# Workshop: An Antibody Fv Against a DUF1905 Domain

## The starting design and how it sits

The target is a DUF1905 domain-containing protein from Actinomycetota; the sequence shown may be one domain of it. The binder is an antibody Fv, made of a VH and a VL chain. Numbering runs sequentially along each chain as shown.

Target: MVTKFKGVMIEWRGPSPFYFVPIPEGPSKKIKAMAAQLSYGWGVIPVLGKIGKTDFSTALIPKDGLYYLPIKNAVRFAEKLEVGSEVSVSISVGS

Starting design, VH and VL: VH: EVKLVESGGGLVQPGGSLSLSCAASGFAFEMQFMTWVRQPPGKALEWLALIRFIFNDETTEYSASVKGRFTISRDNSQSILYLQMNALRAEDSATYYCTRLDVAHLDEYYWGQGTTLTVSS VL: DIQMTQSPASLSVSVGETVTITCRATKNVFIFLAWYQQKQGRSPQLLVYAASKLADGVPSRFSGSGSGTQFSLRINSLQSEDFGNYYCQHDFNYTITFGGGTKLEIK

Modelled complex:
């Protein structure tokens, strides 16, 4: 399944900064319905993603009814992503 | 440089208890899922437990083989992972590894060197 | 519960040969399968993740393939440093399960 969405990149602060794109409610509900069918563990969903020209692999992290897409520094720097900017994302969940 | 160092293994009698620790350095420990995996001598690897990171309120999961007997926990201020093991049996004899599981970076799995537990009368 | 059946259990081969190791899951794990190499006395090292993606620093003579319930690890032009144990592993459905392992020995 391929899902496309736009989200605003945020910085989440523990002792160190971490970067996420929250997935909007609509796409998150579709992913949750598929995840329940898949019975996936750990509470995360491995995905293949694309932002701009950059392909990457990561896992969606559920939190507060949404899924969050982690953004590695390599992706952030390659696509020059800034906190607060809207990001267009394509992810492939499942096969 | 990422380092994971397990300690606390030794010889224990059946029914005994032991706590393992894993000292972590070189990464933001509180931002990682951490696990314990064991390997009995000459046998396959067996996953035991997982503790999620602070973003997920550090919730835990256990394999059926150890649920109710083992407890995984973490001290983020000291960057130490723990495994409390109770009601130990001969089949718990193994080398125990802590692992860092980076769910954001599926190609970044790190393993410690292991600490050995022997349960024997 | 998802069980992983790995074959062969052991394999004796010469340097320069091509080796294929297989792993079968009892339920669909999609592409969520990894391969590890373990040398005697050492901790496991990741070779392949997401069924077919090479981990950083892994030589291109290694390749993974498959999806669903059937997976393979192929080693082309085997080198002397490739001897050891190989494990498949899935991280699907609330658990992590390893295959029984394949011992790769020099002939």
């Amino acid at each position: 399944m391929v899902t496309k969405f736009k989200g605003v990149m945020i910085e989440w602060r523990g002792p160190s900064p971490f970067y996420f794109v929250p997935i909007p409610e609509g796409p998150s509900k579709k992913i949750k319905a598929m995840a329940a069918q898949l019975s996936y563990g750990w509470g995360v969903i491995p995905v293949l993603g694309k932002i701009g020209k950059t392909d990457f692999s990561t896992a969606l992290i559920p939190k507060d009814g949404l899924y969050y897409l982690p953004i590695k520094n390599a992706v952030r720097f390659a696509e020059k992503l800034e906190v607060g900017s809207e990001v267009s994302v394509s992810i492939s969940v499942g096969s | 440089e990422v380092k994971l160092v397990e300690s606390g293994g030794g010889l224990v009698q059946p029914g005994g208890s032991l706590s393992l620790s894993c000292a972590a350095s070189g990464f933001a420990f509180e931002m990682q899922f951490m696990t314990w995996v064991r390997q009995p001598p000459g046998k396959a690897l067996e996953w035991l437990a997982l503790i999620r990171f602070i973003f997920n309120d550090e919730t835990t999961e256990y394999s059926a083989s150890v649920k109710g007997r083992f407890t995984i926990s973490r001290d983020n201020s000291q960057s130490i992972l723990y495994l409390q093991m109770n009601a130990l049996r001969a089949e718990d004899s193994a080398t125990y590894y802590c692992t860092r599981l980076d769910v954001a970076h599926l190609d970044e799995y790190y393993w410690g060197q292991g600490t050995t537990l022997t349960v024997s009368s | 519960d998802i069980q992983m059946t790995q074959s062969p259990a052991s394999l004796s081969v010469s340097v320069g040969e091509t080796v294929t190791i297989t792993c079968r899951a009892t339920k669909n794990v999609f592409i969520f399968l990894a391969w590890y190499q373990q040398k005697q006395g050492r901790s496991p090292q990741l070779l392949v993740y997401a069924a077919s993606k090479l981990a950083d620093g892994v030589p291109s003579r290694f390749s993974g393939s498959g999806s669903g319930t059937q997976f393979s690890l192929r080693i082309n032009s085997l080198q002397s440093e490739d001897f050891g144990n190989y494990y498949c592993q899935h991280d699907f459905n609330y658990t992590i399960t390893f295959g029984g392992g394949t011992k790769l020995e020099i002939k």

The structures are computed models, and whether each change helps or hurts binding is also a computed prediction, unconfirmed by any measurement.

In the starting model, the VH loops cover a greasy face of the target. VH Phe55, in CDR-H2, touches the target's Trp12, Phe20, Ile61, Lys63 and Tyr68, and its backbone hydrogen-bonds to Lys63. VH Phe33, Leu50, Arg52 and Leu101 gather around target Trp42. The VL loops cover the stretch from Leu38 to Gly41 and also reach Trp42.

Each variant below starts from the current lead, the best design so far.

## CDR-H1, CDR-H2 and the VL edge

Problem: What happens when VH Met31Ile and Phe55Lys are made together? Met31, in CDR-H1, packs against the target's Trp12 and Phe18. Phe55 has the wide set of contacts described above.

Solution: Predicted affinity falls sharply, and the current lead stays as it is. The model gives no dependable placement for either new side chain. A likely reason is that Lys55 brings a positive charge to a mostly hydrophobic patch that already holds the target's Lys63.

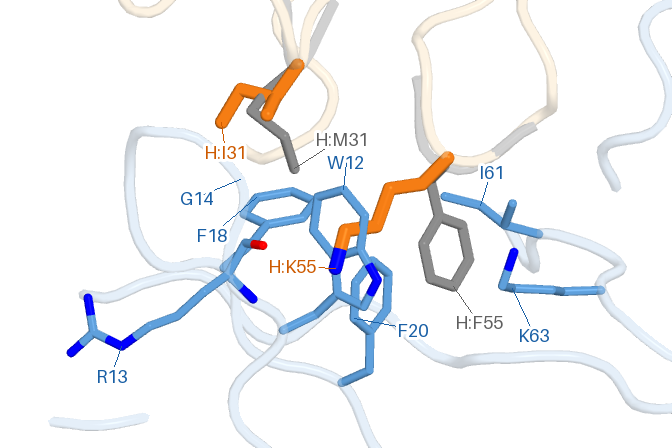
VH Phe55Lys and Met31Ile, laid onto the earlier design's pose, near target Trp12, Phe18, Phe20, Ile61 and Lys63; old side chains are gray, new ones orange and target residues blue. Each close-up shows one of several predicted models, with close polar atoms joined by dashes; some don't hold up in repeat predictions, and the text doesn't count them.

Problem: Can the edge of CDR-L3 carry acids? The mutations are VL Asn93Asp and Tyr94Glu. Asn93 rests on the target's Ser39, while Tyr94 covers Ser39, Tyr40 and Gly41.

Solution: The pair is disfavored by the calculation, and the current lead is unchanged. Neither acid has a reliable modelled position. The two new negative charges probably lack a partner, since the target residues touched here are all uncharged.

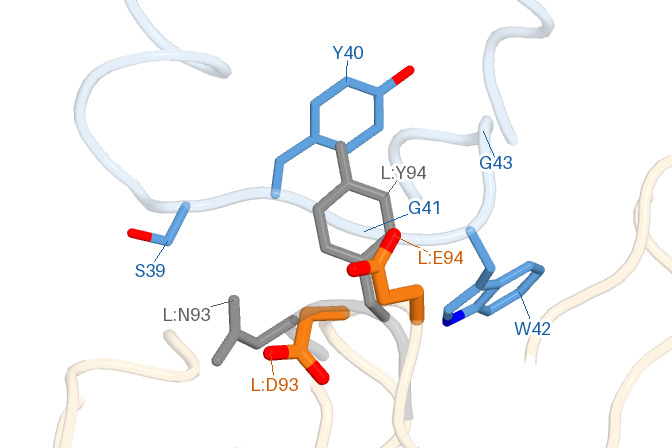
VL Tyr94Glu and Asn93Asp near target Ser39, Tyr40, Gly41 and Trp42.

Problem: How does CDR-H2 respond to larger aromatic rings? VH Arg52Tyr replaces a side chain that packs on target Trp42 and hydrogen-bonds to its backbone. VH Phe55Trp enlarges the ring at the Trp12, Phe20, Ile61, Lys63 and Tyr68 patch.

Solution: Predicted affinity decreases, so neither mutation is kept. The new contacts cannot be modelled with confidence. Loss of Arg52's hydrogen bond may contribute, but the bulkier Trp55 could be equally responsible.

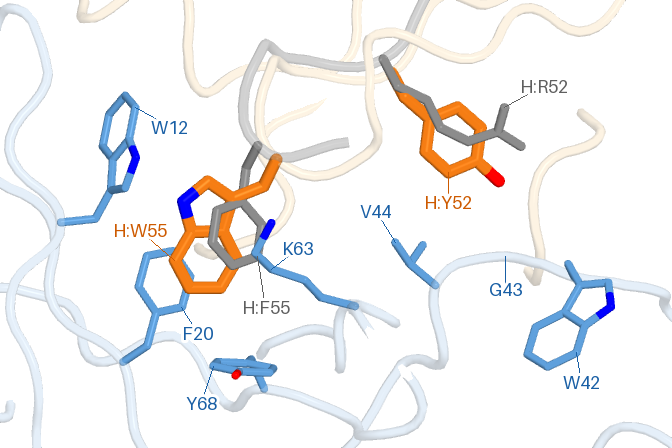
VH Phe55Trp and Arg52Tyr near target Trp12, Phe20, Trp42, Lys63 and Tyr68.

Problem: What if one contact is trimmed on each chain? VH Leu106Ala shortens a CDR-H3 side chain that packs on the target's Thr58. VL Tyr94Phe removes a hydroxyl from the ring over Ser39, Tyr40 and Gly41.

Solution: The variant is predicted to be harmless, with affinity about the same, and the current lead stays in place. VH Ala106 only grazes target Ala59, and VL Phe94 moves onto Trp42, where VL Asp91 and Ile96 lose their contacts. Small gains and losses may cancel, though the pair cannot show what each mutation does alone.

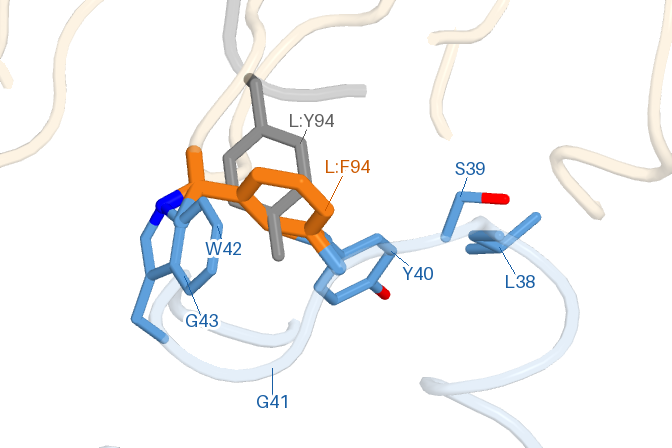
VL Tyr94Phe near target Ser39, Tyr40, Gly41 and Trp42.

## CDR-L1, CDR-L3 and the neighboring VH loops

Problem: Do small polar residues suit the VL loops? VL Ile31Asn changes a CDR-L1 residue that merely brushes target Gly94. VL Asp91Ser changes a CDR-L3 acid that packs on target Trp42.

Solution: Predicted affinity rises, and this variant becomes the current lead, carrying both mutations. Ser91 still packs on Trp42 and gains a backbone-to-backbone hydrogen bond with target Gly41, while Asn31 makes no steady contact. Removing a negative charge beside the aromatic Trp42 is a plausible reason, but the two mutations are not tested apart.

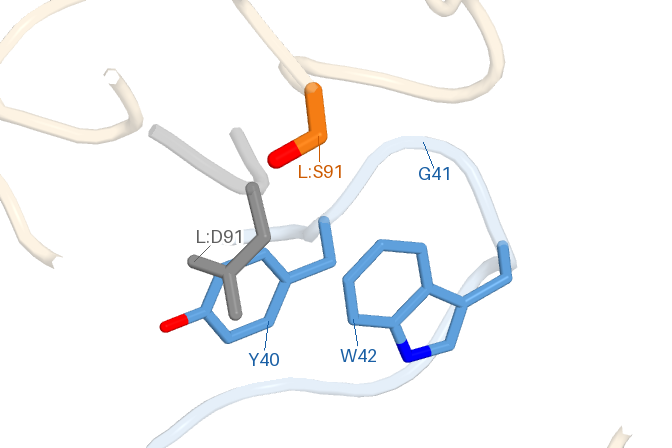
VL Asp91Ser near target Tyr40, Gly41 and Trp42.

Problem: Can a wider ring in CDR-H1 be combined with a flexible chain in CDR-H2? VH Phe33Trp starts from a residue packed on the target's Trp42 and Val44. VH Phe55Met replaces the ring that touches Trp12, Phe20, Ile61, Lys63 and Tyr68.

Solution: The calculation strongly disfavors this variant, and the current lead remains. Trp33 keeps both of its contacts. Met55 keeps most of its own but loses Ile61 and the backbone hydrogen bond to Lys63. Those losses may contribute, yet they seem modest beside so large a drop.

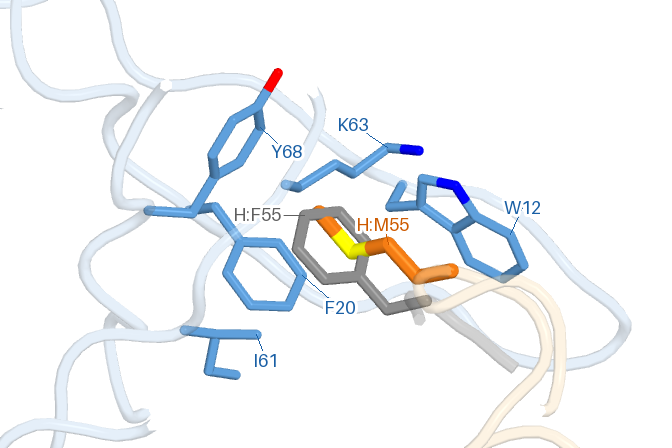
VH Phe55Met near target Trp12, Phe20, Ile61, Lys63 and Tyr68.

Problem: Is there room for more hydrophobic bulk in CDR-H3? VH Val103Ile enlarges a side chain that lies loosely near the target's Trp42, Thr58, Ala59 and Ile61. VH Glu108Leu alters a residue with no steady target contact.

Solution: Predicted affinity increases, and both mutations enter the current lead. Ile103 now packs on Ala59, and VH Trp47 and Glu61 gain contact with Trp42. Leu108 still has no steady contact. The slightly larger Ile103 probably fills space better, although any share due to Leu108 is unknown.

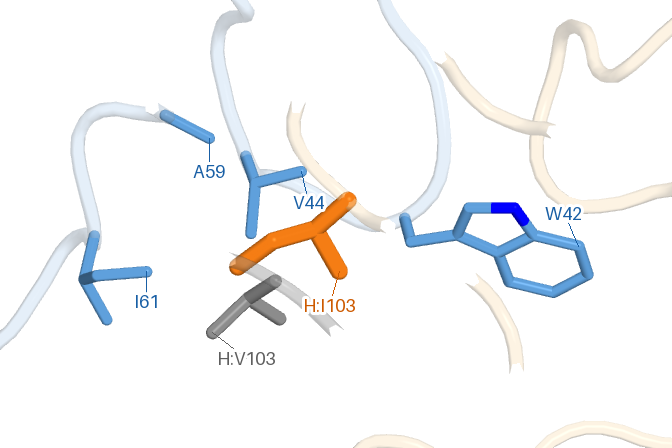
VH Val103Ile near target Trp42, Val44, Ala59 and Ile61.

Problem: How much do subtle changes in CDR-H2 matter? VH Leu50Ile reshapes a side chain packed on target Trp42. VH Phe55Tyr adds only a hydroxyl to the ring over Trp12, Phe20, Ile61, Lys63 and Tyr68.

Solution: They matter a great deal here: the variant is predicted to be very harmful, and the current lead holds. No trustworthy contacts emerge for either residue. One possible reason is that Tyr55 places a polar group in a largely hydrophobic setting.

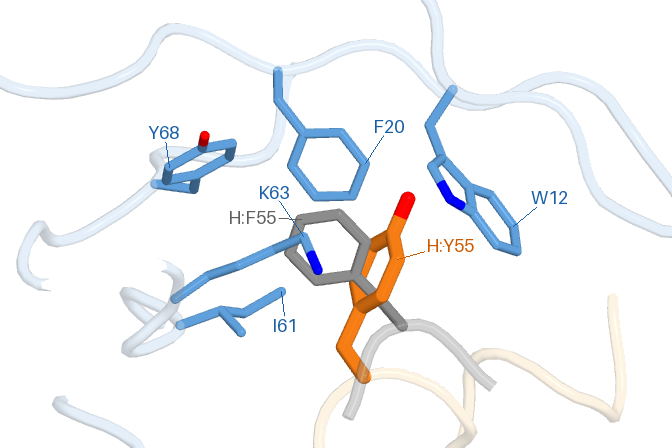
VH Phe55Tyr near target Trp12, Phe20, Ile61, Lys63 and Tyr68.

Problem: What follows from reshaping CDR-H3 while adding a hydroxyl in CDR-L1? VH Ile103Leu starts from the packing on target Ala59, and VH Leu108Ala from no steady contact. VL Phe32Tyr changes a ring that packs on the target's Tyr40 and Pro46.

Solution: Predicted affinity falls, and none of the three mutations is kept. VL Tyr32 gains a hydrogen bond to the backbone of Pro46 but no longer packs on Tyr40. VH Leu103 touches its neighbors only lightly, Ala108 still lacks contact, and VL Ser91 loses its hydrogen bond to Trp42. The new hydrogen bond apparently does not repay the looser packing.

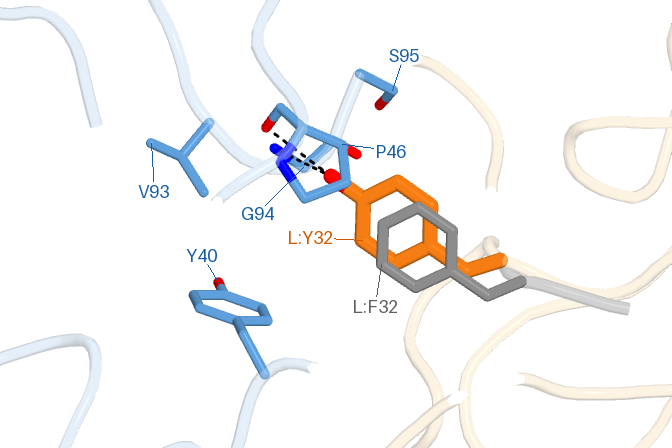
VL Phe32Tyr near target Tyr40, Pro46 and Ser95.

## CDR-H1, CDR-H2 and CDR-H3 across the VH face

Problem: Can three contact points change character at once? VH Glu30Tyr replaces an acid that packs on the target's Pro15 and Phe18 and hydrogen-bonds to Ser16. VH Phe53Gly removes a ring packed on Ile61. VL Ser91Ile replaces a hydrogen-bonding partner of Trp42.

Solution: The variant is strongly disfavored by the calculation, leaving the current lead untouched. None of the new residues settles into a credible modelled contact. Gly53 has no side chain to cover Ile61, which may be part of the cause; the shares of the three mutations remain unknown.

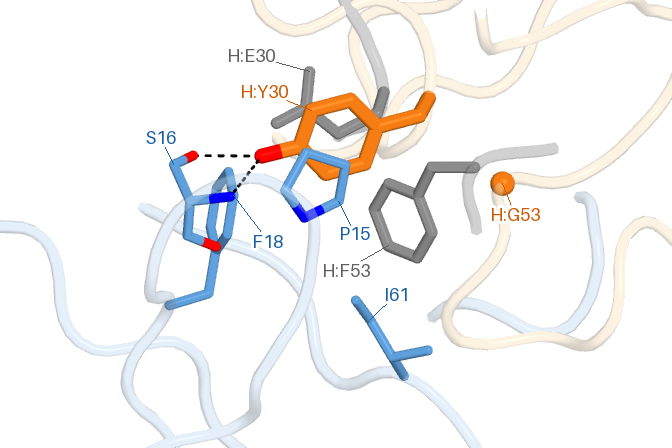
VH Glu30Tyr and Phe53Gly near target Pro15, Ser16, Phe18 and Ile61.

Problem: Does the VH face need all of its Phe rings? VH Phe33Val starts from contacts with the target's Trp42 and Val44, and VH Phe53Tyr from packing on Ile61. VH Phe55Leu starts from the Trp12, Phe20, Ile61, Lys63 and Tyr68 patch.

Solution: Predicted affinity drops steeply, and the current lead stands. The modelled contacts are too uncertain to interpret. Val33 and Leu55 both give up an aromatic ring, a probable weakness against a surface this rich in aromatic residues.

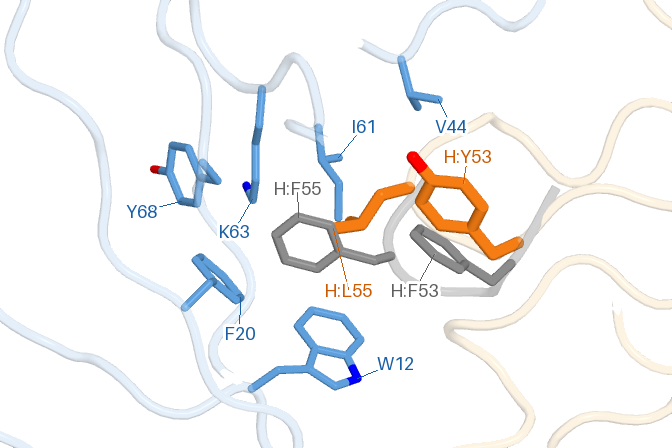
VH Phe55Leu and Phe53Tyr near target Trp12, Phe20, Ile61, Lys63 and Tyr68.

Problem: Can a ring stand in for Arg52 if CDR-H3 also becomes more polar? VH Arg52Phe replaces a side chain that hydrogen-bonds to the backbone of target Trp42. VH Ala104Ser changes a small residue packed on Ser57 and Thr58.

Solution: This variant is predicted to be severely harmful, so the current lead does not change. Neither residue has a dependable modelled contact. Phe52 cannot make a side-chain hydrogen bond, which may explain part of the loss; the effect of Ser104 is not isolated.

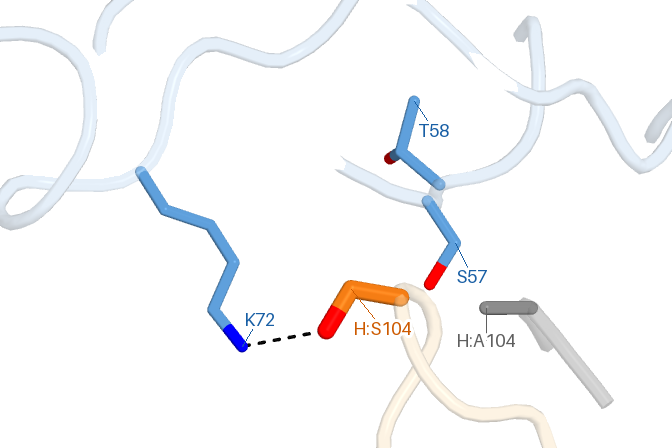
VH Ala104Ser near target Ser57, Thr58 and Lys72.

## CDR-H2 and the VL loops together

Problem: Can Leu serve on both chains? VH Phe55Leu replaces the ring that contacts Trp12, Phe20, Ile61, Lys63 and Tyr68 on the target. VL Tyr94Leu replaces one that packs on Trp42 and Gly43.

Solution: Predicted affinity declines, and both mutations are dropped. VH Leu55 keeps four of its contacts but loses Tyr68 and the backbone hydrogen bond to Lys63. VL Leu94 packs on Gly41 and Trp42. The smaller, non-aromatic Leu55 probably covers the patch less well.

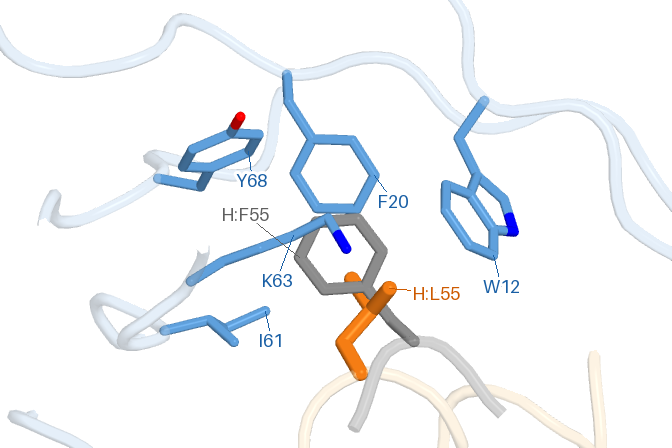
VH Phe55Leu near target Trp12, Phe20, Ile61, Lys63 and Tyr68.

Problem: What if one hydrophobic contact shrinks and another becomes charged? VH Leu101Val trims a CDR-H3 side chain packed on target Trp42. VL Phe32Glu replaces the CDR-L1 ring on Tyr40 and Pro46.

Solution: The predicted loss is large, and the current lead is retained. VH Val101 still packs on Trp42, whereas VL Glu32 only skims Tyr40 and Pro46. A charged side chain is likely a poor substitute for an aromatic ring there.

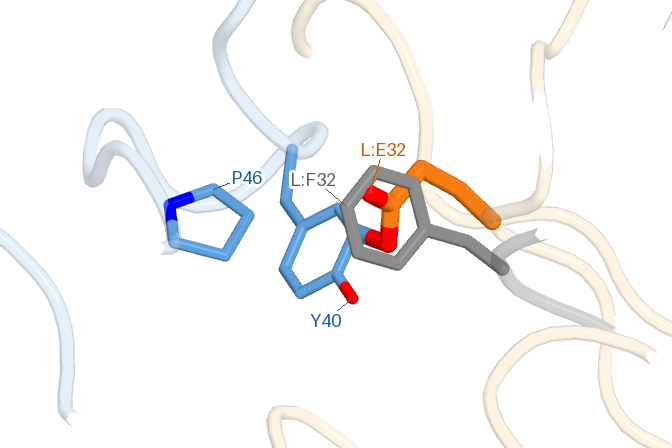
VL Phe32Glu near target Tyr40 and Pro46.

Problem: Can hydrophobic side chains replace polar ones at the rim? VH Asn56Leu removes a hydrogen bond to the backbone of target Pro62. VH Glu58Asp shortens an acid with no steady contact. VL Tyr94Met replaces the ring on Trp42 and Gly43.

Solution: The calculation favors this variant, which becomes the current lead with all three mutations. VH Leu56 packs on Ile61, and VL Met94 stays on Trp42. Asp58 remains without steady contact, while VL Asn31 now hydrogen-bonds to the backbone of Ser95. Added hydrophobic contact with Ile61 may help, but no single mutation can claim the gain.

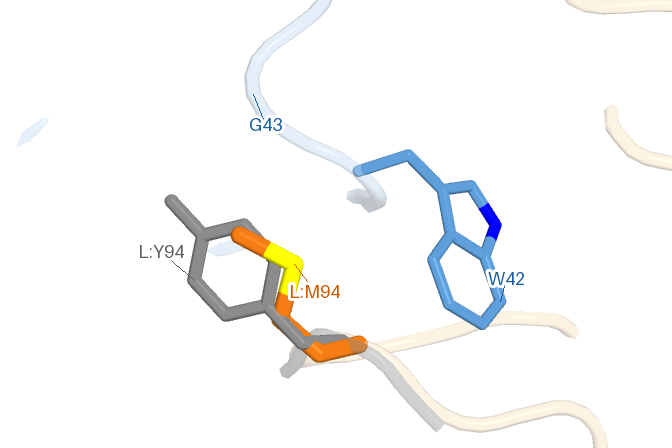
VL Tyr94Met near target Trp42 and Gly43.

## The finished interface

That last variant is the best design overall, with a predicted affinity far above the starting design's. Its modelled interface is only moderately confident. It carries VH Asn56Leu, Glu58Asp, Val103Ile and Glu108Leu, and VL Ile31Asn, Asp91Ser and Tyr94Met.

Final design, VH and VL: VH: EVKLVESGGGLVQPGGSLSLSCAASGFAFEMQFMTWVRQPPGKALEWLALIRFIFLDDTTEYSASVKGRFTISRDNSQSILYLQMNALRAEDSATYYCTRLDIAHLDLYYWGQGTTLTVSS VL: DIQMTQSPASLSVSVGETVTITCRATKNVFNFLAWYQQKQGRSPQLLVYAASKLADGVPSRFSGSGSGTQFSLRINSLQSEDFGNYYCQHSFNMTITFGGGTKLEIK

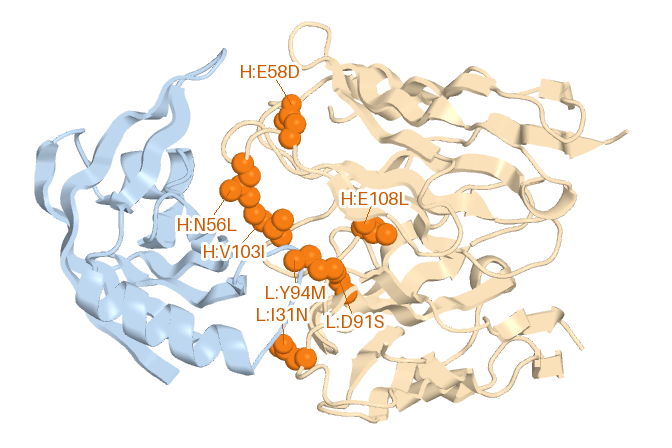
The whole final complex, with the target pale blue, the binder pale orange and the side chains that differ from the start shown as orange spheres.

## What this target wants from a binder

The predictions favor an aromatic, hydrophobic VH face with a few well-placed polar contacts. VH Phe55 is the clearest anchor: Lys, Trp, Met, Tyr and Leu all appear only in variants that lose predicted affinity, though always with another mutation. Keeping Phe at VH 33 and 53 is also favored, with the same caution. Arg is the favored choice at VH 52, where both Tyr and Phe accompany losses.

Around target Ala59, Ile at VH 103 looks better suited than Leu. Leu at VH 56 is a promising partner for Ile61, but its effect is not isolated.

On VL, the predictions favor Phe at position 32, against Tyr40 and Pro46, and a small polar Ser at 91, beside Trp42. Position 94 is less settled: Met belongs to a gain, Phe to no real change, and Leu and Glu to losses.

The main thing to avoid is charge placed against the hydrophobic contacts, as with VH Lys55 or VL Glu32. This is not a ban on all charge: VH Arg52 and Glu30 both make polar contacts in the lead, and the variants that replace them fare much worse or plainly worse. Because the mutations come in groups, these lessons are best treated as hypotheses to test one position at a time.